Student: A tryptophan ends one helix in this site on bacterial chorismate mutase. What does a minibinder need to fit it and the surrounding surface?

The target: MLAALLLLRSPESSVDRLLLLLQTRLTIATEVAMAKHNSGAAVEDLPREEAVLKAVEKEAPERGVRPEDARRLFSAQIESSKAAQRRMLQGWQGLSRFATAPDLSKDVRPRLDALTPAILEAYAEAKPHLSYVPGRASLIDKFAPTFQNEWRISIAPLNQS

The 63-residue starting binder: DIEEEFDDFLKEFQKFGKEMFEYVKKKDYDKEELLEYLIKLDNIYFKIIVLFPFFLLEEKKDK

The two are predicted to dock like this:
Amino acid sequence: MLAALLLLRSPESSVDRLLLLLQTRLTIATEVAMAKHNSGAAVEDLPREEAVLKAVEKEAPERGVRPEDARRLFSAQIESSKAAQRRMLQGWQGLSRFATAPDLSKDVRPRLDALTPAILEAYAEAKPHLSYVPGRASLIDKFAPTFQNEWRISIAPLNQS
Amino acid sequence: DIEEEFDDFLKEFQKFGKEMFEYVKKKDYDKEELLEYLIKLDNIYFKIIVLFPFFLLEEKKDK
Repeated sequence: MLAALLLLRSPESSVDRLLLLLQTRLTIATEVAMAKHNSGAAVEDLPREEAVLKAVEKEAPERGVRPEDARRLFSAQIESSKAAQRRMLQGWQGLSRFATAPDLSKDVRPRLDALTPAILEAYAEAKPHLSYVPGRASLIDKFAPTFQNEWRISIAPLNQS
Repeated sequence: DIEEEFDDFLKEFQKFGKEMFEYVKKKDYDKEELLEYLIKLDNIYFKIIVLFPFFLLEEKKDK
């Protein structure tokens, strides 16, 4: 009995896990921007973005998430990532190619793919507690000021339940 | 060389990102440790988008 009680998650813990996963996904935007700085590829790719959203919708029911909720959540992640990429690429104008830029398909994509089911599961666990989120502002403020606007885009679906 | 320093810093960022990725795969974590990751992450972002680009542009002006 005591061991089972020690495995239970608090409402705050489930929301914090979701937020950490979303921030981890947002950090990957830096590596995407590095690769795009080197290649000159556009930040926006609407066909690929729609393919991601459709895949997320398909995976959502298995994780206990409504397809429309999953689409809303990941649309916000995509928009947040694009905003972060645009700011970084603007700040890097004129810099030489990065020697350390990762391969998007071999290095970055597997990490993004691995995050999707984890984010959906964490969202399902956190969802009953989202209406009780007075403490979420402190995590938002701690991640500001550098990426405060991008982070607000990421978590907007969570504040509107 | 500032560009070399930025590339070296990006290697350190990638190492941090992989540590964070492994950390988030654990379903048990400490709130204090979580806050430490968030603070480090914000400092890293400031260096990437503000500090290093500023020094790189200043270096080019001085040459």

Tutor: Everything said here about structures and binding comes from computation, not measurement. The binder lays two helices across the site, both reaching that tryptophan, target W92. Each design mutates the incumbent, the best binder so far, and its mutations carry forward only if it takes over.

Student: What about Y to K at position 29 with D to W at position 42?

Tutor: Y29 hydrogen-bonds to target S13's backbone and touches D16; binder D42 lies against target A144 and P145. The modelled interaction gets weaker. No reliable placement emerges, though tryptophan may be too bulky beside that loop.

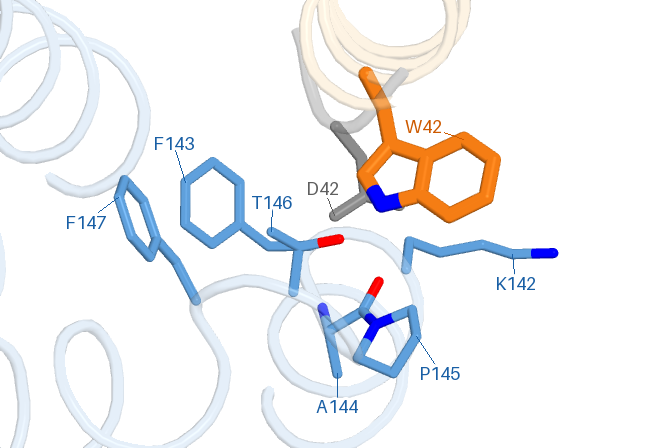
D to W at position 42, overlaid on the incumbent near A144 and P145: old side chain gray, new orange, target blue. These views use one predicted model apiece and draw its polar contacts as dashes; the description keeps to bonds found in a majority of the models.

Student: And F to I at position 21 with D to T at position 42?

Tutor: F21 rests on target R111, A114 and L115, and binder D42 on the same loop as before. This design is expected to be a weaker binder. Its position is uncertain, leaving the cause open.

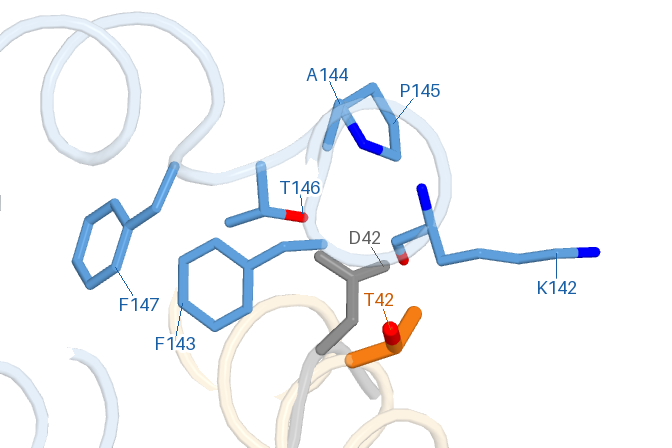
D to T at position 42, overlaid near target A144 and P145.

Student: P to E at position 53 with L to F at position 56?

Tutor: P53 grazes target G91 and W92, while L56 meets target L95. The modelled interaction weakens. There is no dependable pose, but a charge may suit this greasy patch poorly.

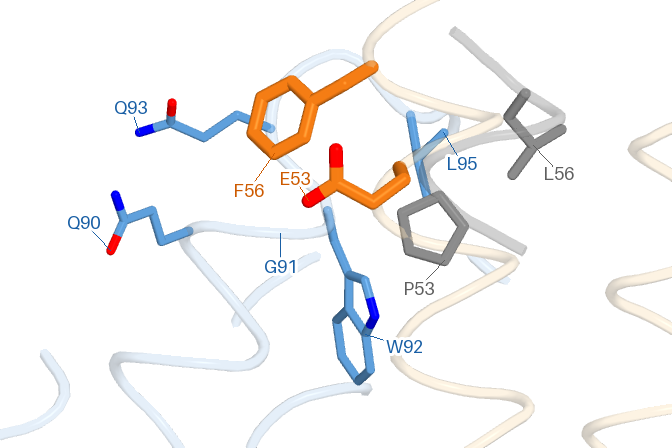
The mutations at positions 53 and 56, overlaid near target W92 and L95.

Student: How about L to F at position 35 and I to M at position 49?

Tutor: L35 has no lasting contact; I49 touches target M88, T146 and F147. Predicted strength is about unchanged, so the incumbent stays. F35 reaches target L139 and F143, and M49 meets target R87, M88 and F147, apparently giving comparable packing.

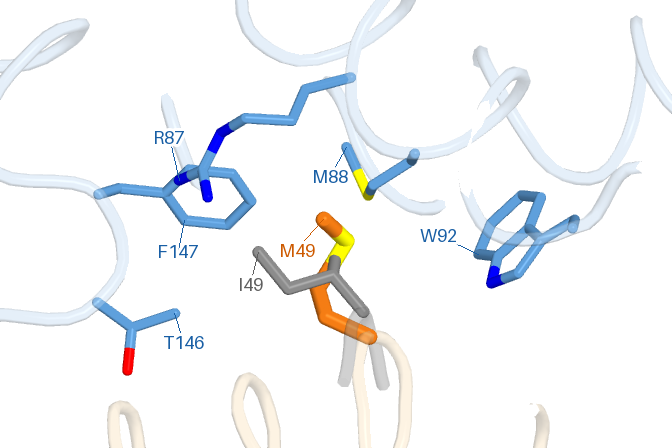
I to M at position 49, beside target M88 and F147.

Student: F to Y at position 13 with L to E at position 41?

Tutor: F13 leans on target T30, and L41 on target T27. The modelled interaction gets far weaker. No convincing arrangement appears, possibly because burying glutamate is costly.

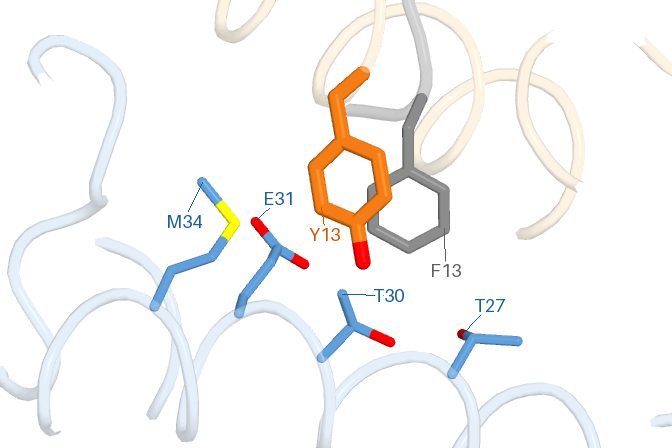
F to Y at position 13, overlaid near target T30.

Student: Y to F at position 23 and I to V at position 48?

Tutor: Y23 touches target L20; I48 touches target T30 and W92. The modelled interaction holds about level. Both replacements keep those partners, and V48 adds target M88, so these small trims seem tolerated. Neither is kept.

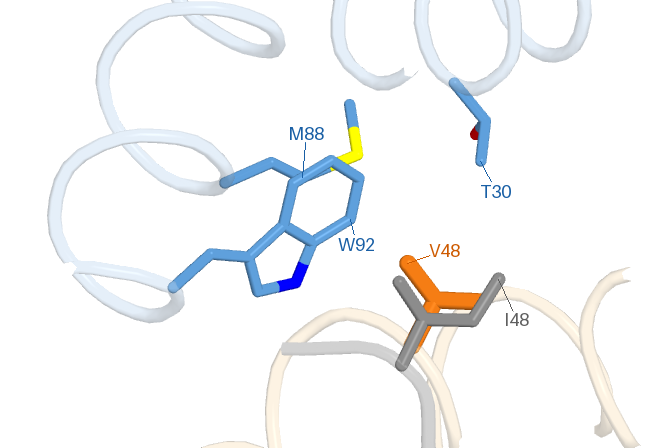
I to V at position 48, among target T30, M88 and W92.

Student: What happens with K to R at position 11 and Y to H at position 45?

Tutor: K11 contacts target T100. Y45 lies against target T27, T146 and F147, hydrogen-bonding to T27's backbone. The modelled interaction gets stronger, and this design becomes the incumbent. R11 keeps its partner, while H45 retains the backbone bond and adds a hydrogen bond to target T30. Binder K18 and K31 gain salt bridges to target D107 and D16, respectively. A smaller polar ring may suit the threonines, though neither mutation is tested alone.

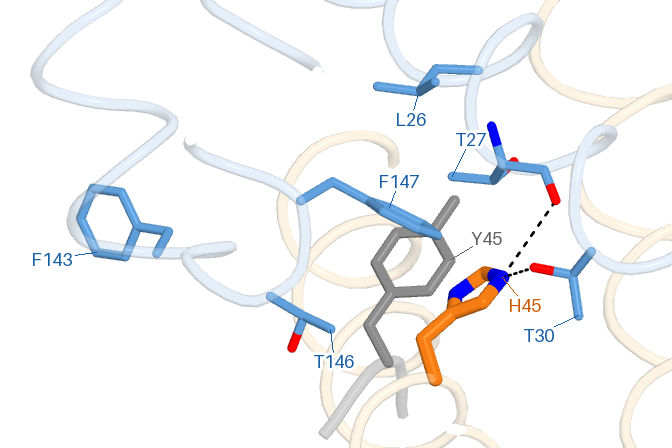
Y to H at position 45, among target T27, T30 and F147.

Student: F to Y at position 21 with L to Y at position 57?

Tutor: F21 covers target R111, A114 and L115; L57 meets target G94 and L95. A weaker binder is expected. Y21 retains only target L115, Y57 finds no stable partner, and both new salt bridges go. These nonpolar contacts may accommodate tyrosine poorly.

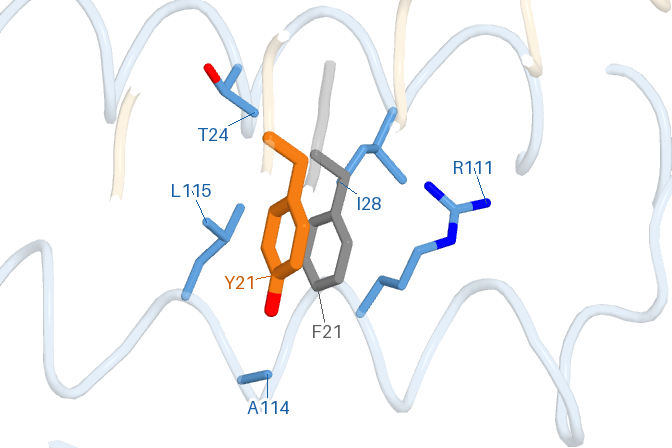
F to Y at position 21, near target R111 and L115.

Student: L to I at position 10 and F to W at position 21?

Tutor: L10 sits against target M34 and F98, with F21 on its usual patch. The modelled interaction becomes weaker. I10 keeps both partners, but W21 loses target L115, and binder K18 loses its salt bridge. Perhaps the larger ring fits less well.

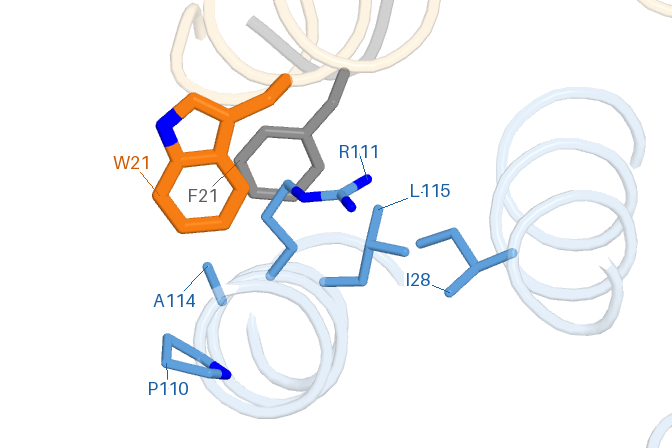
F to W at position 21, near target R111 and A114.

Student: I to V at position 49 with P to Y at position 53?

Tutor: I49 contacts target M88 and F147, and P53 rests on target W92. This should be a far weaker binder, by prediction. It has no settled pose; tyrosine might crowd the tryptophan while valine leaves a gap.

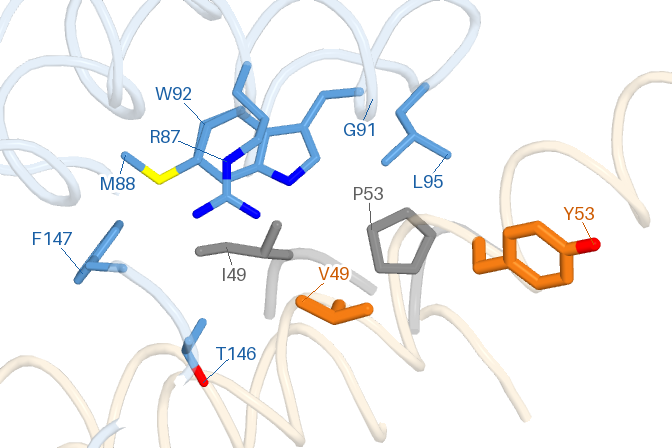
The mutations at positions 49 and 53, overlaid near target M88 and W92.

Student: What of F to I at position 21 and P to Q at position 53?

Tutor: The old residues touch the target's L115 patch and W92, respectively. The modelled interaction gets much weaker. Placement is unreliable, perhaps because two widely separated supports change together.

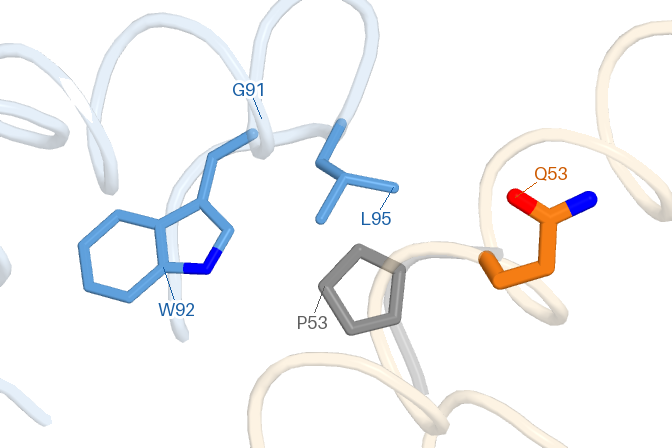
P to Q at position 53, overlaid near target W92.

Student: F to V at position 21 with L to N at position 56?

Tutor: F21 spans its three partners, and L56 touches target L95. The design is expected to bind more weakly. V21 reaches only target R111, while N56 hydrogen-bonds to target S96. That bond and new packing by binder F52 apparently cannot offset the lost contacts.

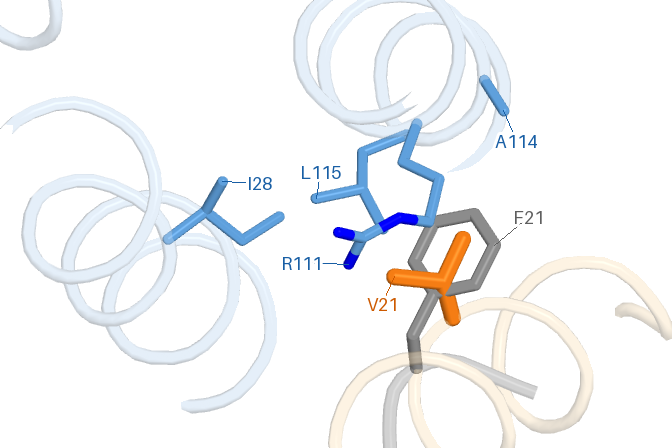
F to V at position 21, near target R111 and L115.

Student: F to Q at position 6 and L to K at position 38?

Tutor: F6 meets target F98; L38 sits among target Q23, I140 and A144. The modelled interaction weakens. The binder shifts, with Q6 only brushing target F98 and K38 moving to target L20. Nonpolar side chains here may help hold the helices in place.

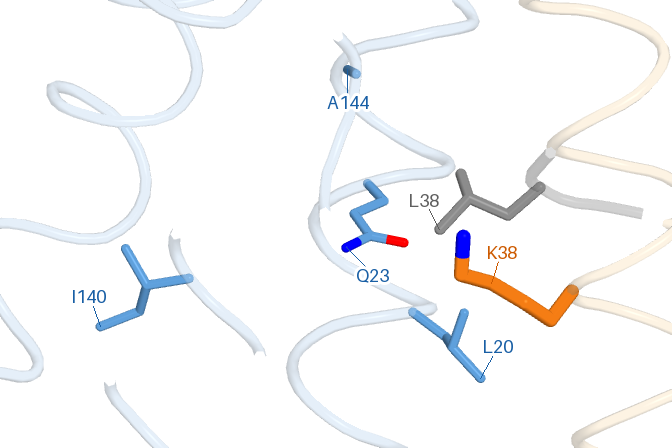
L to K at position 38, near target L20, Q23 and I140.

Student: K to E at position 26 with P to D at position 53?

Tutor: K26's backbone hydrogen-bonds to target R17, and P53 lies on target W92. A far weaker binder is expected. As with the other replacements of P53, no trustworthy pose emerges. That suggests proline matters, although it never changes alone.

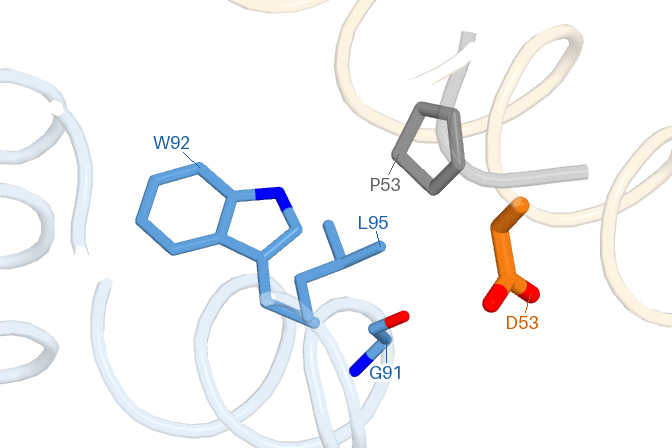
P to D at position 53, overlaid near target G91 and W92.

Student: And D to N at position 7 with I to K at position 39?

Tutor: D7 skims target A99, while I39 touches target F143. The modelled interaction gets far stronger, making this the incumbent. N7 nestles against target A99 and hydrogen-bonds to its backbone, K39 keeps its predecessor's contact, and binder Q14 gains a hydrogen bond to target T100. Unlike charged aspartate, asparagine can donate a hydrogen bond, which may suit this loop, but either mutation could contribute.

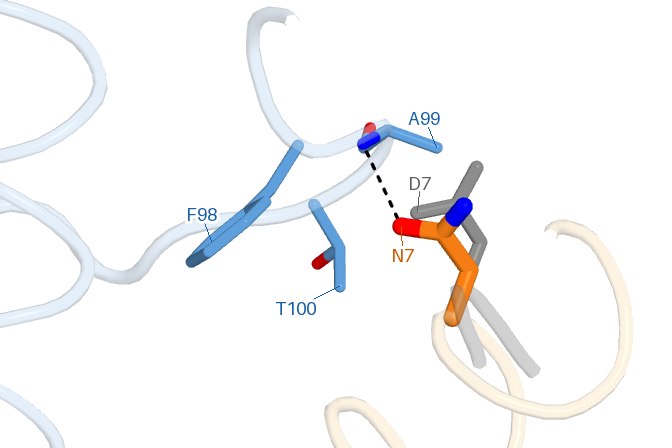
D to N at position 7, beside target A99.

Student: Q to K at position 14 and K to R at position 27?

Tutor: Q14 touches target M34 and hydrogen-bonds to T100; K27's backbone bonds to target R9. The design is expected to be a much weaker binder. K14 has no steady partner, and binder E3 and N7 lose their hydrogen bonds. R27 keeps its backbone bond but brings like charge near target R9. Lost bonds and repulsion may both matter.

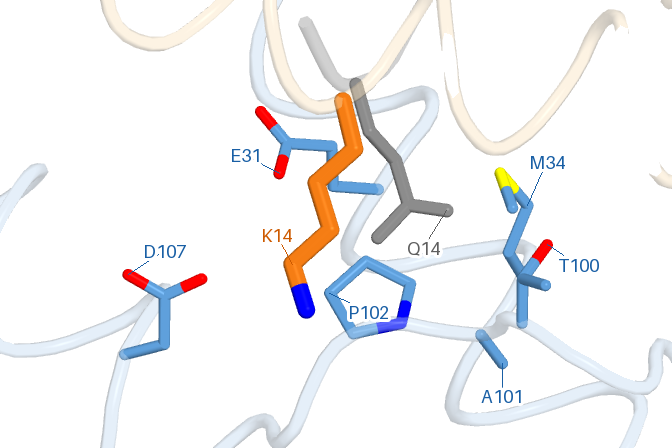
Q to K at position 14, near target M34 and T100.

Student: Q to V at position 14 with G to Q at position 17?

Tutor: Q14 has those same partners, and G17 has no consistent one. The modelled interaction gets weaker. Q17 hydrogen-bonds to target T27, but V14 keeps only target M34. Valine's side chain cannot hydrogen-bond, a plausible cost.

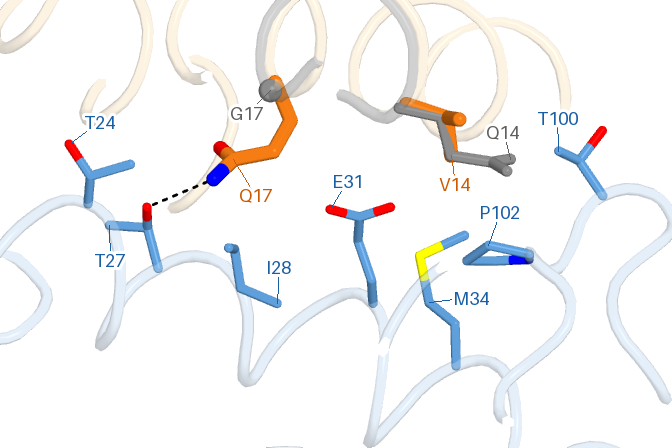
The mutations at positions 14 and 17, near target T27, M34 and T100.

Student: F to Y at position 13 with G to Q at position 17?

Tutor: F13 lies across target T27, T30 and E31, while G17 lacks a partner. Predicted strength hardly moves, and the incumbent stays. Y13 bonds to the backbones of target T27 and E31, and Q17 also bonds to target T27, perhaps merely repaying the cost of displacing water. This tolerance points toward glutamate at position 41 and valine at position 14 as the earlier liabilities.

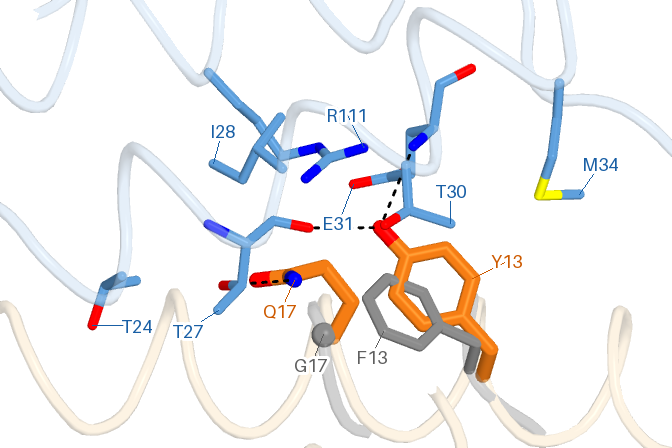
The mutations at positions 13 and 17, near target T27 and E31.

Student: M to L at position 20 and F to Y at position 46?

Tutor: M20 touches target T24, and F46 scarcely reaches target T146. The modelled interaction becomes far weaker. Both replacements keep those contacts, and the modest changes in packing elsewhere do not clearly explain the drop.

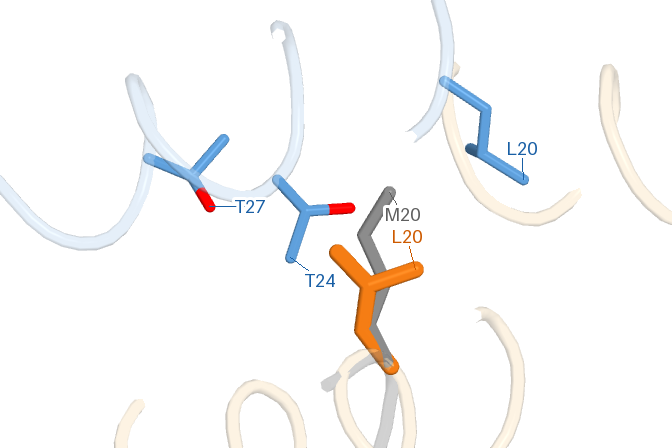
M to L at position 20, beside target T24.

Student: Which design is best overall?

Tutor: The incumbent, expected to be a far stronger binder than the start. It carries D to N at position 7, K to R at position 11, I to K at position 39 and Y to H at position 45.

Its sequence: DIEEEFNDFLREFQKFGKEMFEYVKKKDYDKEELLEYLKKLDNIHFKIIVLFPFFLLEEKKDK

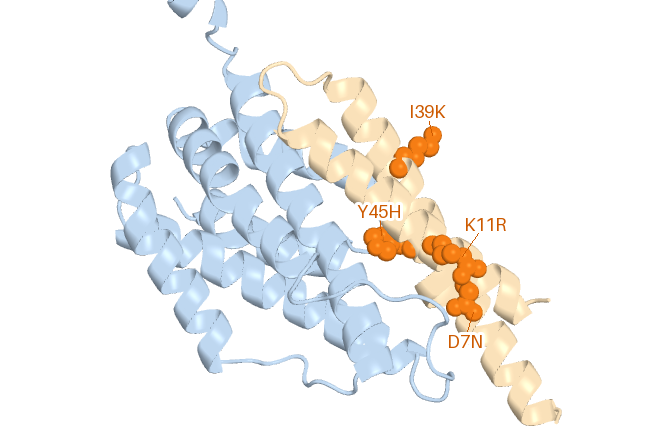
The final complex, target pale blue and binder pale orange, with mutated side chains as orange spheres.

Student: So what does this target want?

Tutor: The predictions favor nonpolar packing from binder F6 and L10 on target F98, F21 on the target's L115 patch, I49 on target M88 and F147, and P53, L56 and L57 around target W92 and L95. They also favor hydrogen-bonding side chains: amides at binder positions 7 and 14 for target A99 and T100, and histidine at 45 for target T30.

They disfavor replacing binder F21 or P53, losing Q14's hydrogen bond, and putting charge at positions 38 or 41. Because the mutations come in pairs, each preference remains an inference.